Mutating an antibody Fv against an XRE family transcriptional regulator

Target, an XRE family transcriptional regulator from Cytophagales: MQIQNRPPVKRLIDRFEAETMLVFKPSRNFYQDTGINRIRFAKLSNGEKQPTLEEANKLTTFFNRFFPASLKDLLN

Starting Fv, numbered sequentially along its heavy (H:) and light (L:) chains, with unprefixed residues belonging to the target: VH: QVQLVESGGGLVKPGGSLRLSCAASGFTFSDNFMNWVRQAPGKGLEWVGRIMNKARSYTTDHAAPVKGRFAISRDDSENTLYLQMNSLKTEDTAVYYCTTSNGRHPLDFEPGFAVWGQGTMVTVSS VL: DIQMTQSPSSLSASVGDRVTITCRAGQSIKTLLNWYQQKPGKAPKLLIYAASNLESGVPSRFSGSGSGTDFTLTISSLQREDFATYYCQQALPPASFGGGTKVEIK

Here is the predicted structure of the unmutated complex.
Amino acid sequence: MQIQNRPPVKRLIDRFEAETMLVFKPSRNFYQDTGINRIRFAKLSNGEKQPTLEEANKLTTFFNRFFPASLKDLLN
Amino acid sequence: QVQLVESGGGLVKPGGSLRLSCAASGFTFSDNFMNWVRQAPGKGLEWVGRIMNKARSYTTDHAAPVKGRFAISRDDSENTLYLQMNSLKTEDTAVYYCTTSNGRHPLDFEPGFAVWGQGTMVTVSS
Amino acid sequence: DIQMTQSPSSLSASVGDRVTITCRAGQSIKTLLNWYQQKPGKAPKLLIYAASNLESGVPSRFSGSGSGTDFTLTISSLQREDFATYYCQQALPPASFGGGTKVEIK
């Protein structure tokens, strides 16, 4: 898998795990906080769908609790 | 029951090599990042390195003092973590622990090191 | 590498005392700070993860607080089994531990 071909949400998860010593495991709280249900999140992660601006903001807010994440990471 | 058991420690001369093993049971070893932490006698804890899971291509990180001399590997089919130590120095003398998260936290990530082995002693002395 | 400054390095206390241990990171680690207890001859035991979350099976007299660079572990009423060395640990790679705080019987 080529890095530039990975979906934006997948790249953000990859960055989280690389920049922390943590394994990302989305929980009920993640889905509630982001407003993104499990099925929708799976589609965003595999690139089947693109995040909306609202979803990108929610995801950025969540991950920025742990490392510097920006909206730009999800739009490129 | 969740368990990590280190083995392979012993006495070795400076410049020598040693391979440590860490046998895991009671959890899904293949999903976890695995870590080595050491503690010199009477001293504090020092992180040695980690190895990520298959989804992250088994990428490894090492602390600066051991980079280039130590190599971390894993065999997911045998639930075993390894530490290959080369070019050993007297300052590598320590108890070596393997450690990981237990994967059962309510958070959206596996947090700190919840599972530890008992440690295996490595003594580097002439 | 992120320096972790833990204080005090040791303290003497009696059963029932309130004990406070601090840890300062050389730069912001947000909430990525863990606390461990270690007794002689034993592996460390995780107490608090992500600054303020109590690990399962850990007594509620232990609590953690802080974010950014300044973190605190509090034992509200010290028990006989709490005499040990305590370490903070930041989880950004490369991970690093504070120097430890030995809590001794008075």

Every structure and binding effect here is a computed prediction, and none has been measured.

Round 1. Is the variant with H:Glu110 to Thr and L:Leu92 to Phe predicted to bind less well than the starting design? Result: No, far better. H:Thr110 gives up the salt bridge to Lys25, keeps the backbone pairing with Val23 and adds a hydrogen bond to that residue's backbone. L:Phe92 rests on Thr20, as the leucine did. A short hydroxyl side chain may suit this exposed backbone, though either mutation could be responsible. Both enter the current lead.

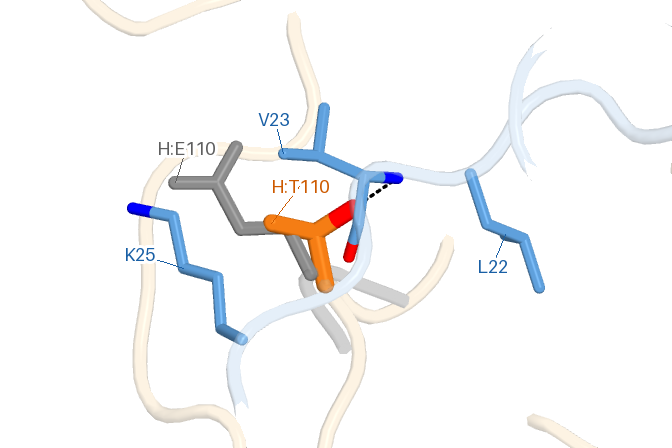
H:Glu110 to Thr beside target Leu22, Val23 and Lys25, with the old side chain gray, the new one orange and target residues blue. Dashes in these pictures mark polar contacts in a single prediction; a bond that most other predictions lack is treated as absent in the text.

Round 2. Suppose someone swaps H:Phe33 to Tyr, L:Ala91 to Ile and L:Ala95 to Leu. Would that be a predicted upgrade? Result: No, a steep downgrade. In the current lead, H:Phe33 lies against Glu17, Leu22 and Val23, and both alanines touch Met21. The variant cannot be placed reliably on the target, so crowding around Met21 is only a guess.

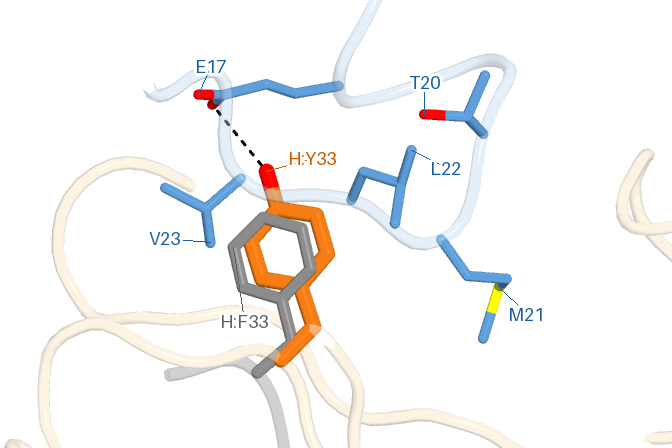
H:Phe33 to Tyr near target Glu17 and Thr20 through Val23.

Round 3. What happens to modelled binding with H:Asp108 to Asn, H:Phe113 to Asn and L:Leu32 to Gly? Result: It probably deteriorates sharply. H:Asp108 had hydrogen-bonded to Lys25, Ser27 and Phe30, while H:Phe113 had no lasting contact. No dependable complex emerges. Glycine removes the side chain that covered Thr20, Leu22 and Phe66, a plausible cost, but the mutations cannot be separated.

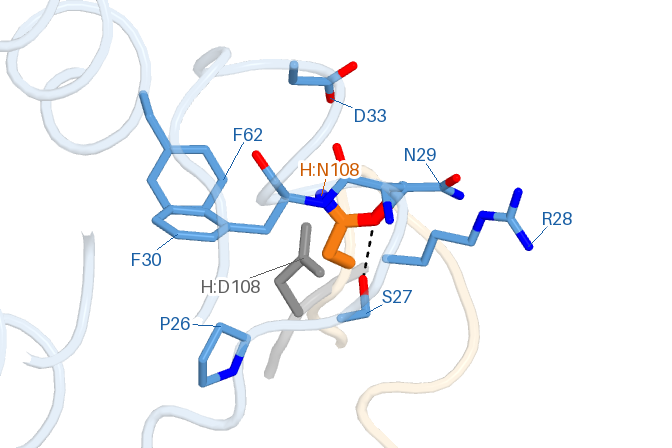
H:Asp108 to Asn near target Ser27, Asn29, Phe30 and Phe62.

Round 4. For predicted binding, is H:Phe109 to Asn with H:Thr110 to Val an upgrade or a downgrade? Result: A large downgrade. The binder's position becomes uncertain. H:Phe109 had nestled among Phe16, Leu22 and Phe66, a greasy patch that a small polar amide should fill poorly. Valine has threonine's shape but lacks the hydroxyl to bond with Val23. Either loss may matter.

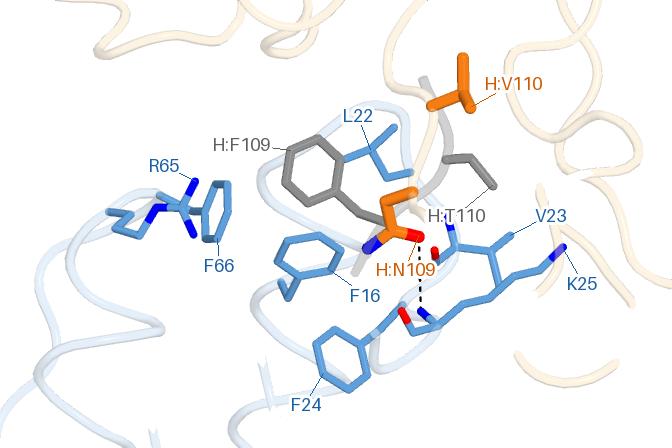
H:Phe109 to Asn and H:Thr110 to Val near target Phe16, Leu22, Val23 and Phe66.

Round 5. Should H:Pro106 to Asp with L:Pro93 to Leu be considered a predicted gain of binding? Result: Yes, it gains. Proline at L:93 lay across Glu19, Thr20 and Met21. Leucine touches less but forms a backbone hydrogen bond with Glu19, plausibly using the amide hydrogen that proline lacks. H:106 only grazes the target, before and after. Elsewhere, H:Arg50 bonds to Glu17's backbone, H:Asp108 bonds to Asn29 and H:Phe113 reaches Met21. Both mutations join the current lead.

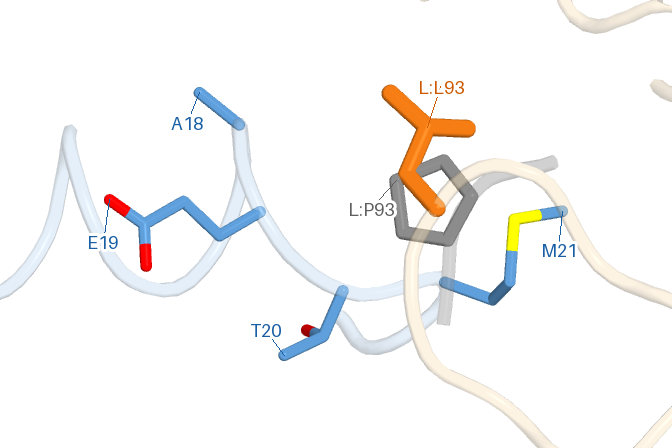
L:Pro93 to Leu beside target Ala18 through Met21.

Round 6. Are H:Arg56 to Gly, H:Phe113 to Gly and L:Ala95 to Pro expected to undermine what the current lead does well? Result: Yes, severely. The glycines forfeit H:Arg56's salt bridge with Glu17 and H:Phe113's contact with Met21. L:Pro95 still touches Met21, but H:Trp47 no longer does. Losing charge pairing and hydrophobic cover together probably explains the drop.

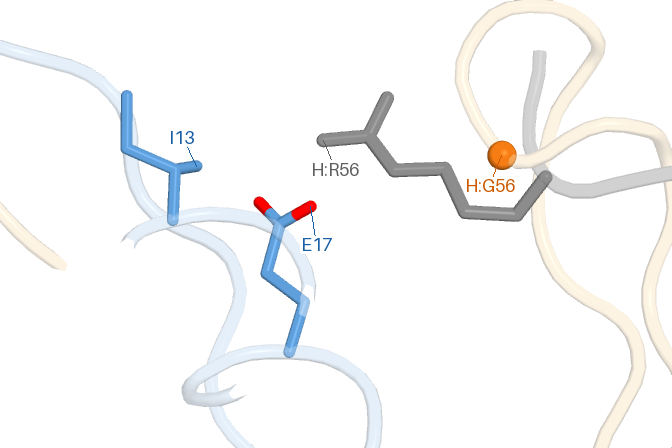
H:Arg56 to Gly near target Ile13 and Glu17.

Round 7. Is the variant with H:Gly103 to Arg, H:Asp108 to Trp and L:Phe92 to Tyr predicted to bind less well than the current lead? Result: Yes, less well. H:Trp108 spreads over Phe16, Phe24, Phe30, Phe62 and Phe66, but loses the aspartate's hydrogen bonds to Ser27, Asn29 and Phe30. H:Arg103 presses against the like-charged Lys25, and L:Tyr92 adds a bond to Phe66's backbone. The new contacts apparently fail to repay the costs, wherever those lie.

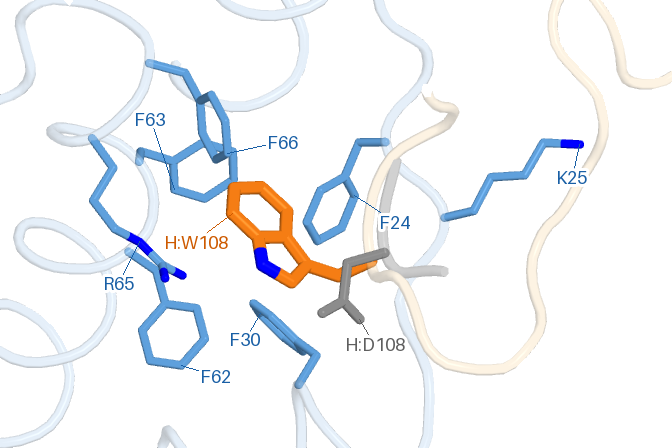
H:Asp108 to Trp among target Phe24, Phe30, Phe62 and Phe66.

Round 8. Suppose someone swaps H:Phe33 to Tyr and L:Leu93 to Pro. Would that be a predicted upgrade? Result: No, a downgrade. H:Tyr33 keeps Val23 but loses Glu17. Proline again spans Glu19 through Met21 without the backbone bond, and H:Arg50's bond to Glu17 and H:Phe113's contact with Met21 also disappear. This mirrors round 5 and supports leucine at L:93, although the tyrosine may contribute.

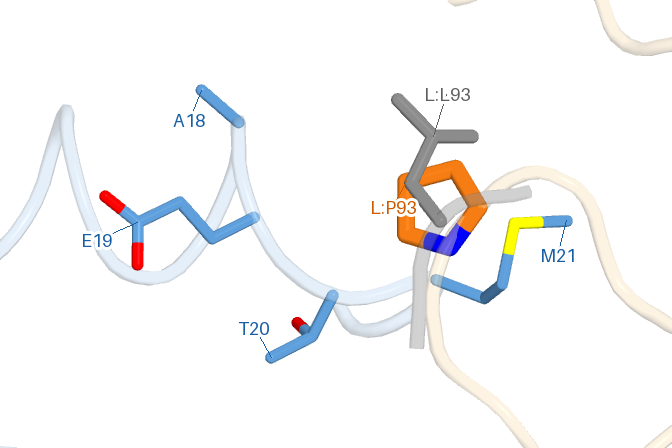
L:Leu93 to Pro beside target Ala18 through Met21.

Round 9. What happens to modelled binding with H:Phe33 to Trp, H:Pro111 to Tyr and L:Ala91 to Glu? Result: It probably improves. H:Trp33 holds the same partners, Glu17 and Val23, with a broader ring. H:Tyr111 reaches Leu22, where proline made no regular contact. L:Glu91 keeps the backbone bond and packing with Met21 and also meets Leu22. Fuller burial of Leu22 may be the benefit. All three mutations pass into the current lead.

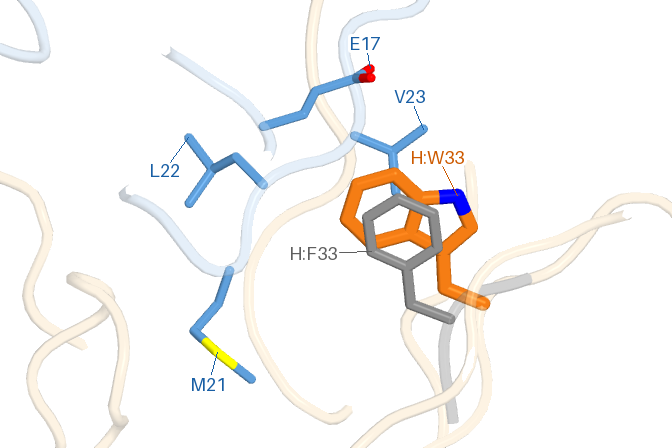
H:Phe33 to Trp near target Glu17, Met21, Leu22 and Val23.

Round 10. For predicted binding, is the variant with H:Arg56 to Asn, L:Phe92 to Asp and L:Leu93 to Asn an upgrade or a downgrade? Result: A major downgrade. No trustworthy arrangement is found. Asparagine cannot reproduce H:Arg56's salt bridge with Glu17, and polar groups replace the hydrophobic ones that lay on Glu19, Thr20 and Phe67. L:Asp92 might also be repelled by nearby Glu19.

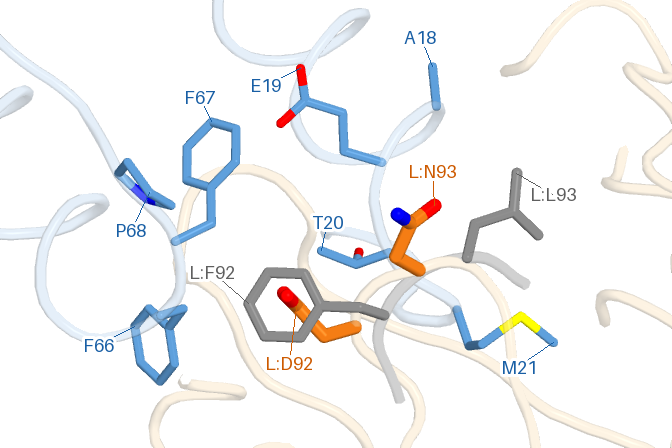
L:Phe92 to Asp and L:Leu93 to Asn, laid onto the earlier design's pose near target Glu19, Thr20 and Phe67.

Round 11. Should L:Leu32 to Ile with L:Leu93 to His be considered a predicted gain of binding? Result: No, it loses heavily. L:Leu32 sat against Thr20, Leu22 and Phe66, whereas isoleucine merely brushes Glu19 and Phe66. L:His93 touches Met21 but drops the backbone bond to Glu19. Heavy-chain contacts with Glu17, Met21 and Phe30 also go, suggesting that a poor local fit shifts the whole binder.

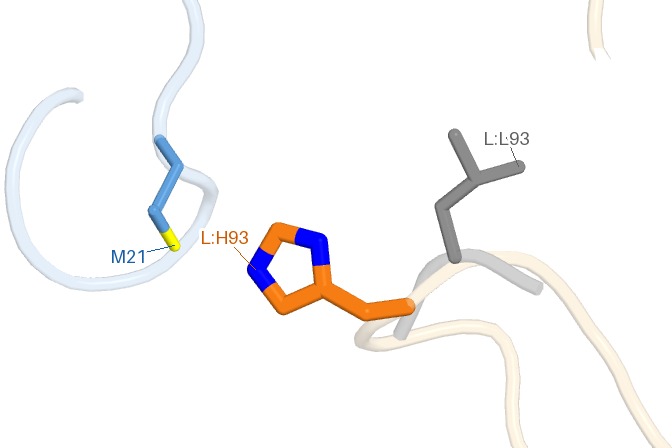
L:Leu93 to His near target Met21, with the old binder laid onto the new pose.

Round 12. Are H:Asp108 to Tyr and L:Lys30 to Met expected to undermine the current lead? Result: Yes, they undermine it. H:Tyr108 keeps the backbone pairing with Lys25 and gains neighbours, but trades hydrogen bonds to Ser27, Asn29 and Phe30 for ones to Asp33 and Arg65. L:Met30 stays on Phe66 and Phe67 while losing lysine's bond to Asn64's backbone. As in round 7, a large ring at H:108 may fit less well than its many contacts imply.

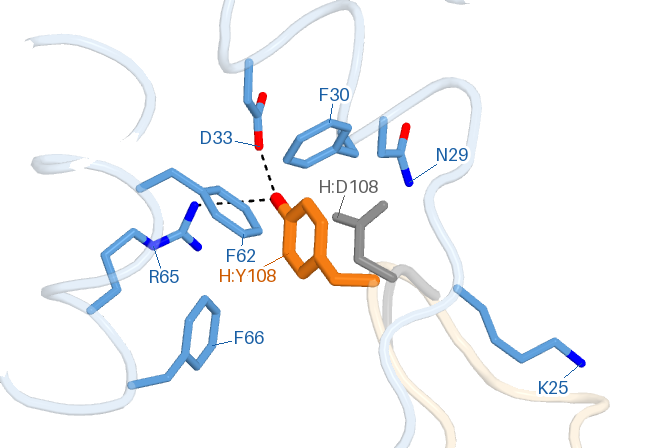
H:Asp108 to Tyr near target Phe30, Asp33, Phe62 and Arg65.

Round 13. Is the variant with H:Trp33 to Arg and H:Arg50 to Met predicted to bind less well than the current lead? Result: No, about as well. H:Met50 only skims Met21, abandoning the backbone bonds to Glu17 and Thr20. H:Arg33 takes over those bonds while still lying against Glu17 and Val23, and H:Arg56 gains a salt bridge with Asp14. It seems that an arginine can serve from either position. The current lead stays unchanged.

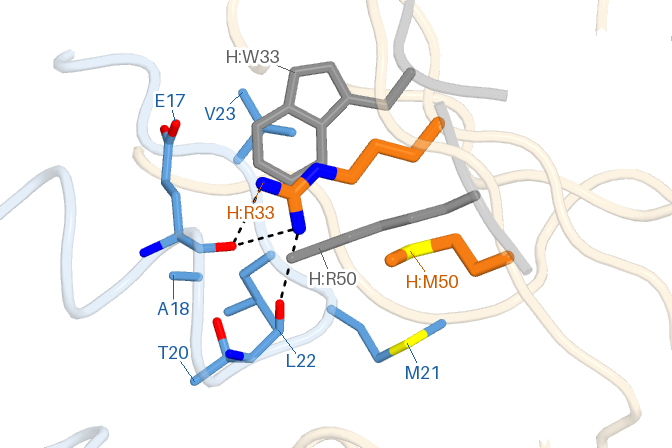
H:Trp33 to Arg and H:Arg50 to Met near target Glu17, Thr20, Met21 and Val23.

Round 14. Suppose someone swaps H:Asp108 to Ala and H:Phe109 to Tyr. Would that be a predicted upgrade? Result: No, more of a wash, and neither is kept. H:Ala108 retains the Lys25 backbone pairing and touches Phe30 and Phe62, but loses the other hydrogen bonds. H:Tyr109 holds Phe16, Leu22 and Phe66 while releasing Phe24, Phe62 and Phe63. New contacts from H:His105 to Lys25 and Ser27 may compensate. The aspartate's bonds look dispensable here, so their loss alone probably does not explain rounds 7 and 12.

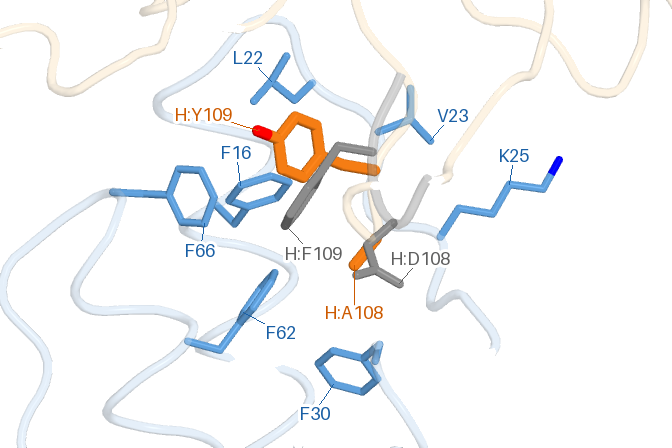
H:Asp108 to Ala and H:Phe109 to Tyr near target Phe16, Lys25, Phe30 and Phe66.

Round 15. What happens to modelled binding with L:Phe92 to Gly, L:Leu93 to Val and L:Ala95 to Tyr? Result: It probably deteriorates badly. The complex is too uncertain to show new contacts. Glycine removes the ring that covered Thr20 and Phe67, valine shortens the side chain on Glu19 and Thr20, and tyrosine may crowd Met21.

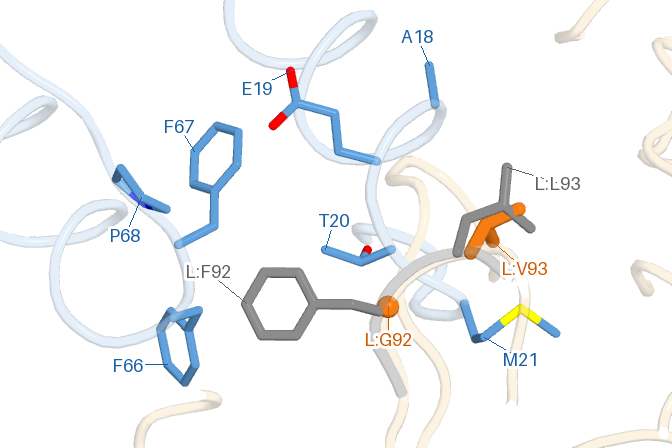
L:Phe92 to Gly and L:Leu93 to Val, laid onto the earlier design's pose near target Glu19, Thr20 and Phe67.

The best design comes from round 9, carries the mutations of rounds 1, 5 and 9, and is predicted to bind far better than the start: VH: QVQLVESGGGLVKPGGSLRLSCAASGFTFSDNWMNWVRQAPGKGLEWVGRIMNKARSYTTDHAAPVKGRFAISRDDSENTLYLQMNSLKTEDTAVYYCTTSNGRHDLDFTYGFAVWGQGTMVTVSS VL: DIQMTQSPSSLSASVGDRVTITCRAGQSIKTLLNWYQQKPGKAPKLLIYAASNLESGVPSRFSGSGSGTDFTLTISSLQREDFATYYCQQEFLPASFGGGTKVEIK

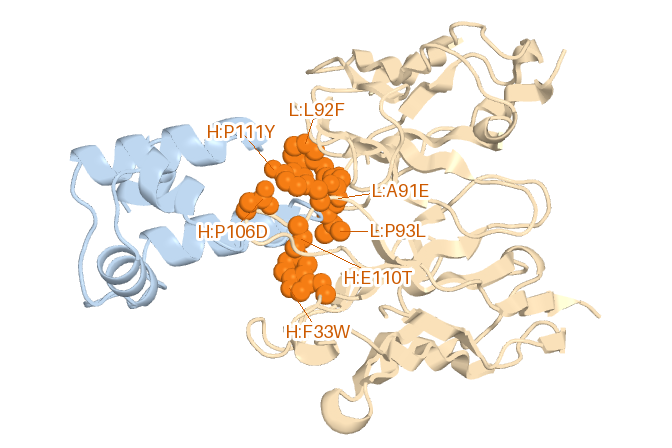
The whole final complex, with the target pale blue, the binder pale orange and side chains that differ from the start as orange spheres.

What does this target want? The predictions favor backbone pairing along its Glu19 to Lys25 stretch, supplied by L:Leu93, L:Glu91, H:Thr110 and H:108. They favor an aromatic ring at H:109 among Phe16, Leu22 and Phe66, with hydrophobic cover from L:Leu32, L:Phe92 and H:Tyr111. Around Glu17, they favor H:Arg56 for the salt bridge and an arginine for the backbone, either H:Arg50 alongside H:Trp33, or H:Arg33 alongside H:Met50. Small side chains appear to suit H:108 (Asp or Ala) and L:95 (Ala), the latter sharing Met21 with H:Trp47 and H:Phe113.

The predictions argue against large rings at H:108, proline at L:93, anything bigger than alanine at L:95, and replacing the hydrophobic contacts with glycine or small polar residues. Because every round combines mutations, each preference for a single position remains an inference.